# A nanobody against a Persicobacter viral A-type inclusion protein

The surface covered by this nanobody was mostly helical, with a short stretch of loop, and mixed methionines and aromatic rings with polar and acidic side chains. It belongs to a Persicobacter protein annotated as a viral A-type inclusion protein, and the sequence here may be just one domain.

Target sequence: MTRNLSIFTLLLFLFSCNSEEKKQKEELQSIYNEVIDIHDEAMPRMGTIVRYQSEIQKLLKDSTSSEEQHAQFRQVNVALLKSEKAMMEWMHHLNTQYDTLDYQEARQYLLEEKNNISAINKMMAEAQEEAKNIIP

Starting nanobody: QVQLVESGGGLVQPGGSLRLSCVDSRSINNYILSNWYRQAPGKERELVAALDGVGFPLYADSVKGRFTISRDNAKNTVYLQMRDLKPEDTAVYYCNLITRDGLSGPPWGQGTQVTVSS

Structure prediction before any mutation:
Amino acid sequence: MTRNLSIFTLLLFLFSCNSEEKKQKEELQSIYNEVIDIHDEAMPRMGTIVRYQSEIQKLLKDSTSSEEQHAQFRQVNVALLKSEKAMMEWMHHLNTQYDTLDYQEARQYLLEEKNNISAINKMMAEAQEEAKNIIP
Amino acid sequence: QVQLVESGGGLVQPGGSLRLSCVDSRSINNYILSNWYRQAPGKERELVAALDGVGFPLYADSVKGRFTISRDNAKNTVYLQMRDLKPEDTAVYYCNLITRDGLSGPPWGQGTQVTVSS
């Protein structure tokens, strides 16, 4: 009786542990997908950002622009360059081996990277809009 | 089994060109990033070029204008075309692929040695 109950209890425990580990992996995958979705939203901006940098370089060589316009061109170009560099550095440091961390550490890491990529996406969108407003 | 095979490295003189290839034996359709990294002796591995799933490339400042990343989906192959090679480009070059399903880190292959010397 007690030995059979112990075997049944062990089987239920093993099933419960496996189910909990599966739920944790699914949650981490979901957060990772959110991080990647934000990255995928931001990346098409890079083509526009690079194009605007080129246009602003042309405007900076135009001697008919005012001193105020040149200062604005330089400020916007710095914002464009900063946003491009932020994305490249984020990609360089992305830890794709986060599943070697324990669950709480992996979850914290992925949530932090979600915040980081969200901030980069916003930085890129703002720089892009500023450039759009000053390029004819 | 995931296997990435880099090839195309070699010894070239300064100013020369090489085209690196990375073949993925899997048929994965949902790449997030296709990356080329390099590691010189005594240095950290650094990202050289990345190509996202919609085809937009990113490059390290040190290689902009000289290197081109591309992908041939029919051959499951990512390329790194290197032109105007310099001694500081000497390194082992590695590719990796990041997929939407990747909870595990991407496997590193053996890499391909690029040596730029007169």

All structures and effects on binding were computed, and none was measured. Numbering runs sequentially along each chain, without an antibody scheme. Each trial made swaps in the parent, the best design up to that point.

## CDR2 and CDR3 along the target helix

Trial 1, V54R+G102M, was predicted to improve binding greatly and became the parent. The starting nanobody had no reliable docking position. Now Arg54 in CDR2 hydrogen-bonded to the backbone of target Asp40 and lay against Pro44. Met102 in CDR3 nestled among target Leu28, Gln29, Tyr32 and Tyr98, with a backbone hydrogen bond to Gln29. This trial alone could not divide the credit.

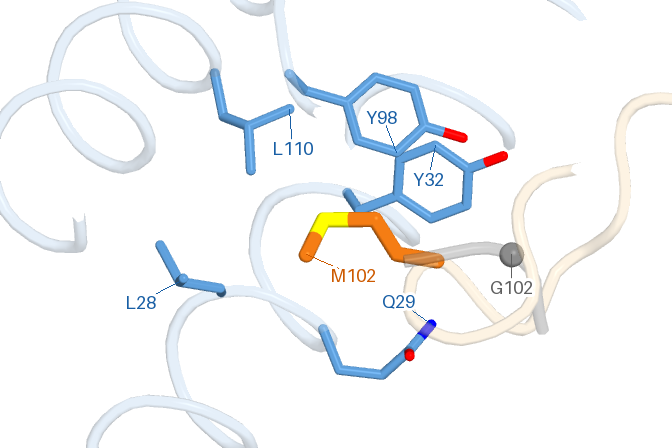
G102M near target Leu28, Gln29, Tyr32, Tyr98 and Leu110, with the old side chain gray, the new one orange and target residues blue. Each close-up shows one of several predicted models, with close polar atoms joined by dashes; the text goes by what most predictions agree on, which may be fewer bonds.

In trial 2, I98F+R100Y, predicted affinity fell sharply. In the parent's CDR3, Ile98 had rested on target Leu94, while Arg100 lay on target Ile36, formed salt bridges with Asp37 and Asp40, and made a backbone hydrogen bond to Gln29. The variant could not be placed reliably, and either swap might have been responsible.

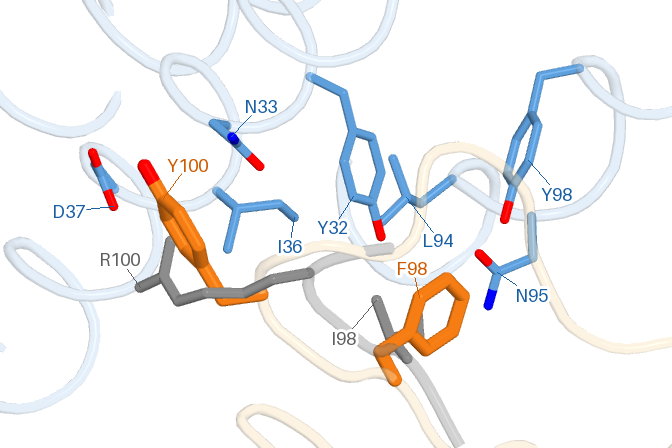
I98F+R100Y laid onto the parent's pose, near target Tyr32, Ile36, Asp37 and Leu94.

Trial 3, D101W+M102Y, was predicted to bind worse. Trp101, like the aspartate before it, only grazed target Gln29 and Tyr32. Tyr102 kept the methionine's contacts, reached target Leu110 and hydrogen-bonded to the backbone of target Tyr98. These added contacts did not explain the decline, and neither swap was isolated.

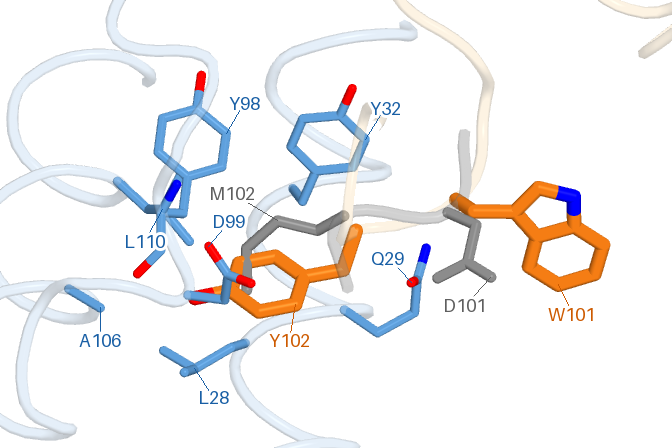
D101W+M102Y near target Leu28, Gln29, Tyr32, Tyr98 and Leu110.

Trial 4, I98T+T99N, was expected to reduce affinity. Thr98 gave up the isoleucine's packing on target Leu94 and merely brushed Tyr32 and Thr96. Asn99 preserved the backbone hydrogen bond to target Tyr32, but the binder's Leu33 lost contact with target His39. Poorer nonpolar packing was a plausible cause.

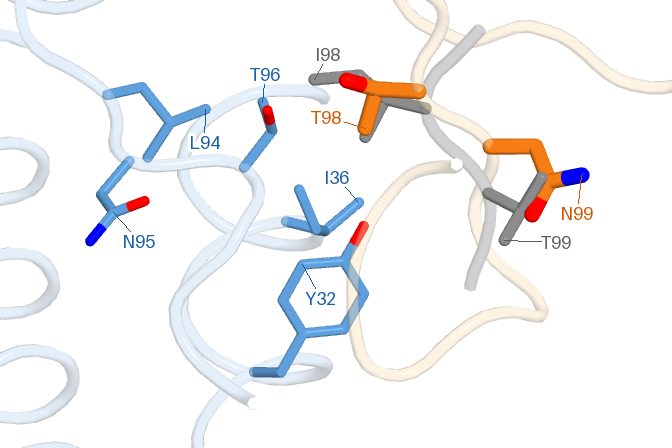
I98T+T99N near target Tyr32, Ile36, Leu94 and Thr96.

## CDR1 and the target's central patch

Trial 5, L33Y+N96D, was predicted to be strongly deleterious. Leu33 in CDR1 had sat against target His39 and Met91, whereas the binder's Asn96 had no consistent partner. No dependable pose remained. Tyrosine may have crowded the site, or the new charge may have disturbed CDR3.

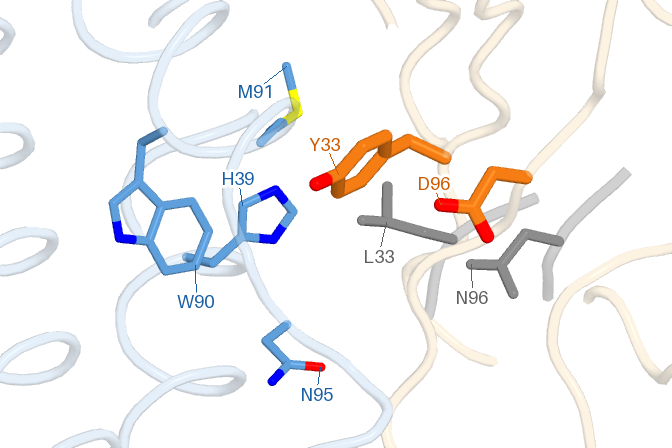
L33Y+N96D near target His39, Trp90, Met91 and Asn95.

## Around target Asp40

Trial 6, R100Y alone, was predicted to impair binding severely. Again the model found no reliable pose, so this swap was sufficient to reproduce the loss in trial 2. Tyrosine could in principle cover target Ile36, but it lacks the positive charge that had paired with Asp37 and Asp40.

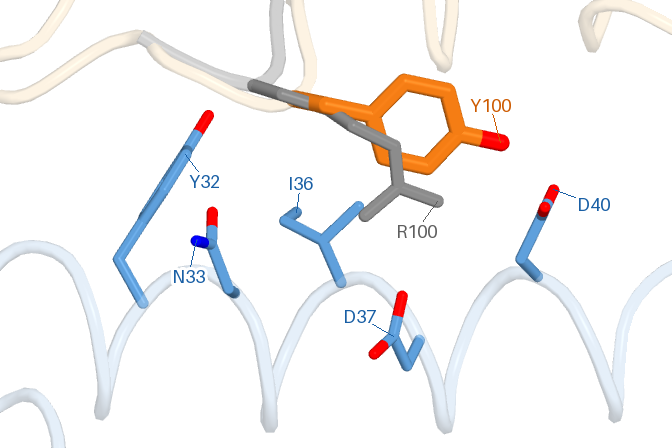
R100Y laid onto the parent's pose, near target Ile36, Asp37 and Asp40.

With R54E in trial 7, predicted affinity dropped steeply and the pose became uncertain. Glutamate cannot replace arginine's side chain as a hydrogen-bond donor to the backbone of target Asp40. It probably also put a repulsive charge beside that acidic residue.

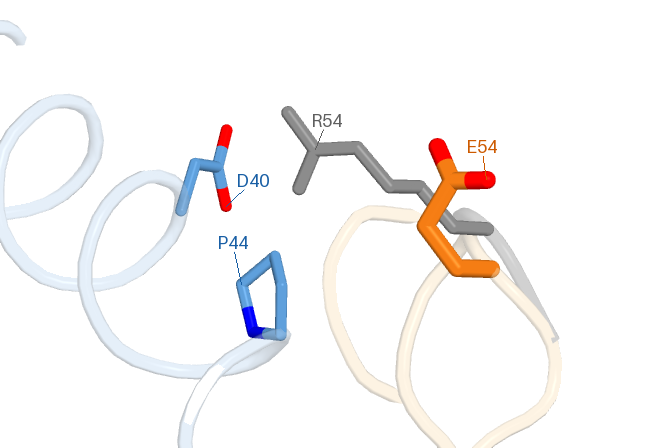
R54E near target Asp40 and Pro44.

## The target's tyrosines and Pro44

Trial 8, G105L, was predicted to be beneficial and became the parent. Gly105 in CDR3 had made no lasting contact, while leucine settled against target Tyr32 and Tyr98. Covering those rings with a nonpolar side chain may have supplied the gain.

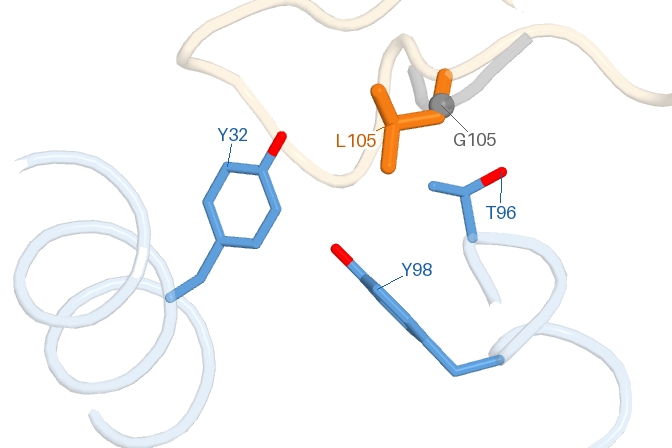
G105L near target Tyr32, Thr96 and Tyr98.

Trial 9, F56L, was predicted to be neutral, and the parent was kept. Phe56 in CDR2 had only skimmed target Met43 and Pro44. Leucine packed on Pro44, and the binder's Met102 reached target Leu110, without a net benefit. The aromatic ring seemed dispensable.

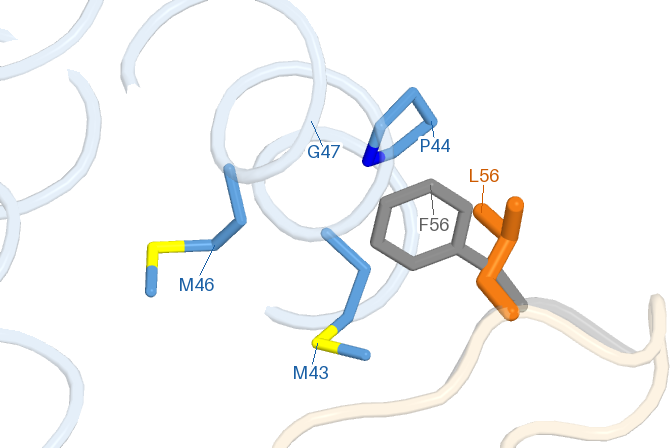
F56L near target Met43, Pro44, Met46 and Gly47.

Trial 10, the reversion M102G, was predicted to bind far worse. Glycine lost the packing among target Leu28, Gln29, Tyr32 and Tyr98 and the backbone hydrogen bond to Gln29, leaving only glancing contact. This isolated Met102 as a major contributor, probably because it filled that largely nonpolar patch.

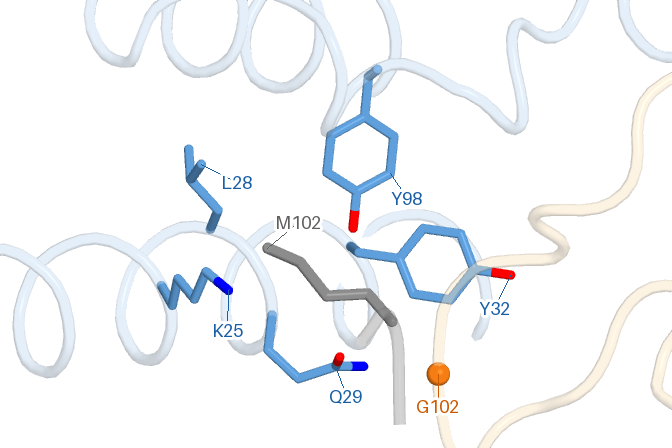
M102G near target Leu28, Gln29, Tyr32 and Tyr98.

Trial 11, I98H+T99V, was expected to reduce affinity greatly. His98 kept the contact that Ile98 now had with target Thr96 and added a hydrogen bond to Tyr32, but Val99 lost the backbone bond to that tyrosine. Elsewhere, the binder's Arg54 and Asn96 lost hydrogen bonds to target Asp40 and Thr96 respectively, and Leu105 left target Tyr32. Such scattered losses suggested that the whole binder had shifted.

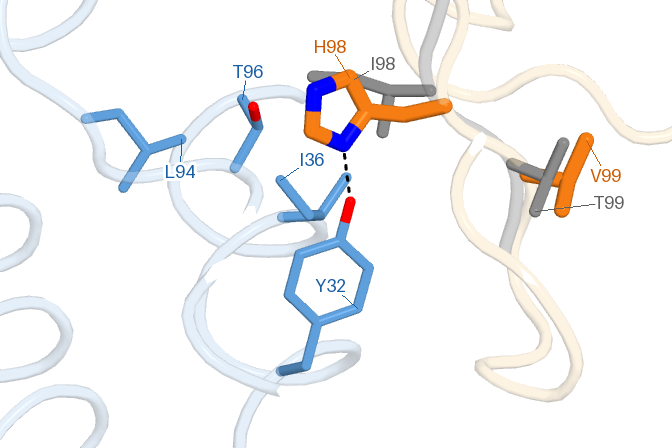
I98H+T99V near target Tyr32, Ile36, Leu94 and Thr96.

## The target's methionines and their neighbours

Trial 12, L58A, was predicted to improve binding and became the parent. Leu58 in CDR2 had touched target Met43, Met46 and Met88, and alanine kept only Met46. However, the binder's Ala50 now packed on target Met91 and Arg54 on Asp40, so the smaller side chain may have let CDR2 sit closer. The gain came despite Asn96 and Ile98 in CDR3 losing their hold on target Thr96, and Leu105 on target Tyr32.

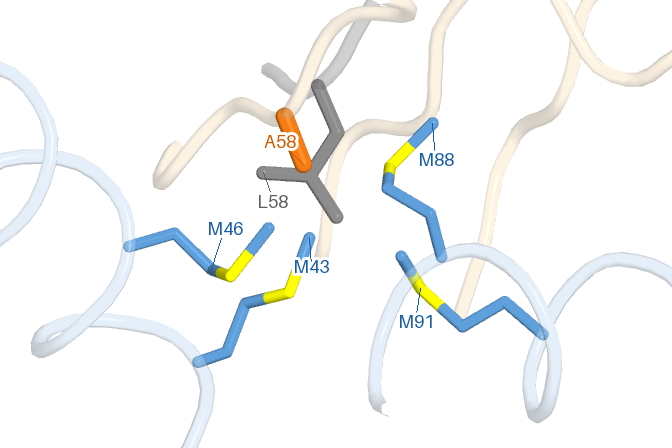
L58A near target Met43, Met46, Met88 and Met91.

In trial 13, L33A+I98L, predicted affinity fell heavily. Ala33 lost target Met91 and scarcely reached His39, and Arg54 no longer packed on target Asp40. Leu98 met target Thr96, where isoleucine had only brushed Tyr32, and Leu105 regained target Tyr32. A gap left at position 33 was a plausible cause, though the swaps were not separated.

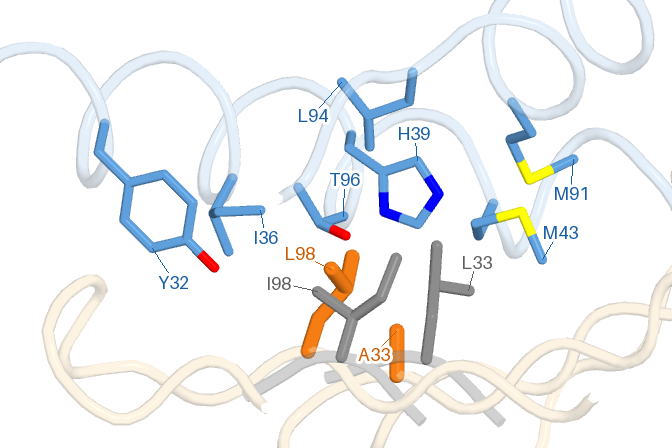
L33A+I98L near target Tyr32, His39, Met91 and Thr96.

## The helix from target Gln29 to Gly47

Trial 14, T99A+R100L, was predicted to be highly deleterious. The parent's Thr99 and Arg100 had made backbone hydrogen bonds to target Tyr32 and Gln29, and the variant had no trustworthy pose. Leucine, like tyrosine earlier, could not form the salt bridges to target Asp37 and Asp40, although T99A may also have contributed.

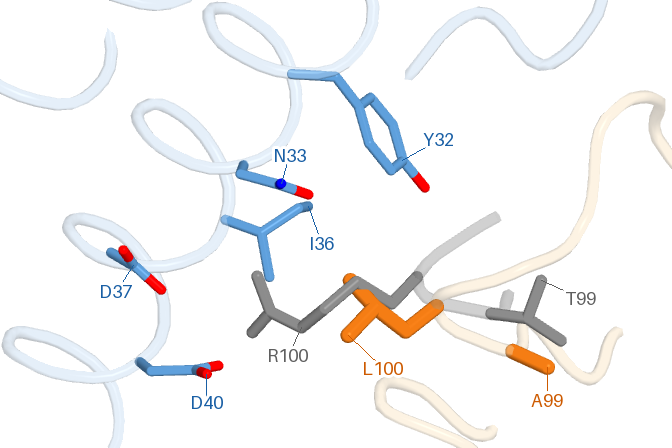
T99A+R100L laid onto the parent's pose, near target Tyr32, Ile36, Asp37 and Asp40.

Trial 15, R54L+F56I, was predicted to bind much worse. Leu54 lost both the hydrogen bond and the packing at target Asp40 and hardly touched Pro44. Ile56 traded the phenylalanine's packing on Pro44 for faint contacts with target Met43, Pro44, Met46 and Gly47. The binder's Ala58 also left target Met46.

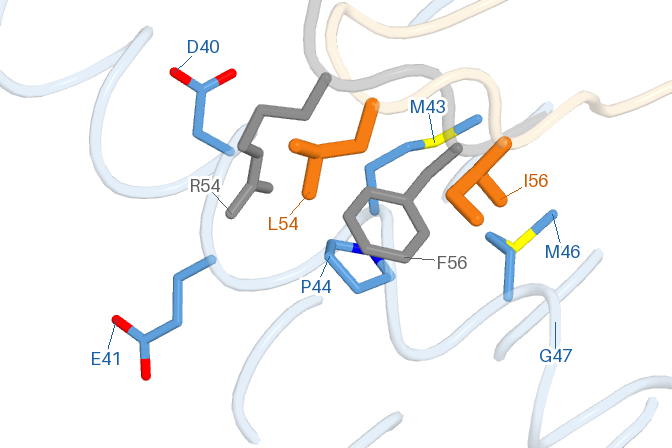
R54L+F56I near target Asp40, Met43, Pro44 and Met46.

Trial 16, F56I alone, was predicted to be neutral and was not carried forward. Isoleucine lay on target Met43 as well as Pro44, while Arg54 lost its packing on target Asp40 and Ala58 on target Met46. This pointed to R54L as the main cause of the previous trial's loss.

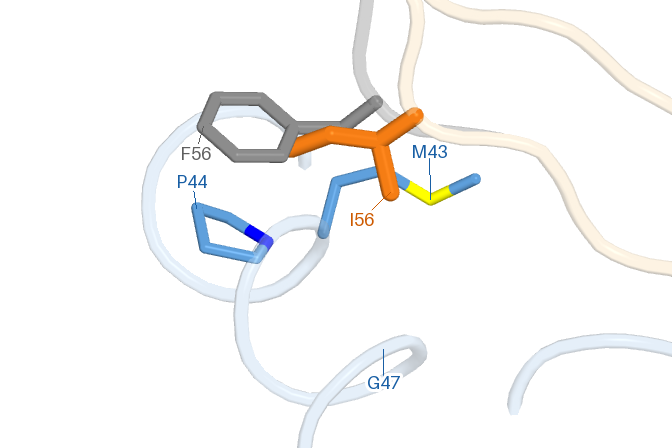
F56I near target Met43, Pro44 and Gly47.

Trial 17, I32F, was expected to enhance affinity and was kept. Ile32 in CDR1 had touched only target Ile36, whereas phenylalanine also reached His39 and Trp90, probably filling spare room beside their rings. The binder's Lys64 gained contact with target Val50, Ile98 returned to target Thr96, and Ser104 hydrogen-bonded to target Asp99. Arg100 lost its salt bridge to target Asp37 but kept the one to Asp40.

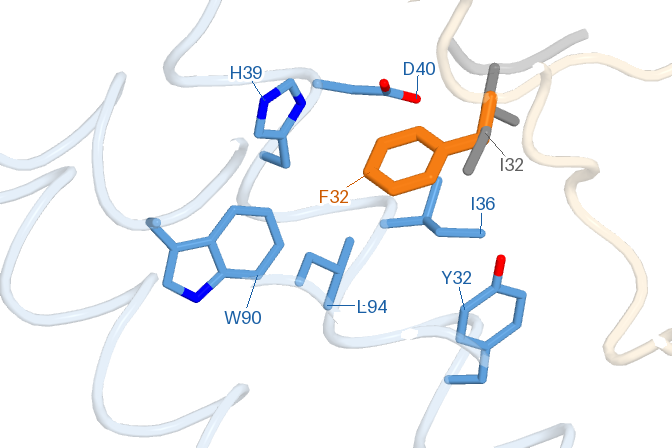
I32F near target Ile36, His39 and Trp90.

## What the predictions favored

The best design carried I32F+V54R+L58A+G102M+G105L. It had a confidently modelled interface and was predicted to bind far better than the start.

Final nanobody: QVQLVESGGGLVQPGGSLRLSCVDSRSINNYFLSNWYRQAPGKERELVAALDGRGFPAYADSVKGRFTISRDNAKNTVYLQMRDLKPEDTAVYYCNLITRDMLSLPPWGQGTQVTVSS

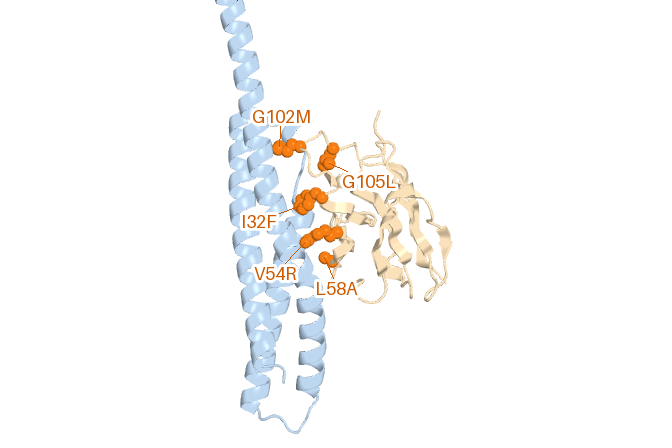
The final complex, with the target pale blue, the binder pale orange and side chains that differ from the start as orange spheres.

The predictions favored arginines at binder positions 54 and 100, one bonding to the backbone of target Asp40 and the other pairing with its charge. They also favored nonpolar side chains matched to the available space: Met102 among target Leu28, Tyr32 and Tyr98, Phe32 against target Ile36, His39 and Trp90, and a small Ala58 beside target Met43 and Met46. Leucine was preferred to glycine at 105, though its partner changed to target Thr96. Position 56 accepted phenylalanine, leucine or isoleucine.

Binder Leu33, on target His39 and Met91, appeared worth keeping, as did Ile98 and Thr99, although all were changed only in paired swaps. The framework's Tyr37, Arg45 and Leu47 met target His92, and Lys64 paired with target Glu84, but these positions went untested. The changes to avoid, according to the predictions, were an acidic or nonpolar residue at 54, loss of the positive charge at 100, and removal of the side chain at 102.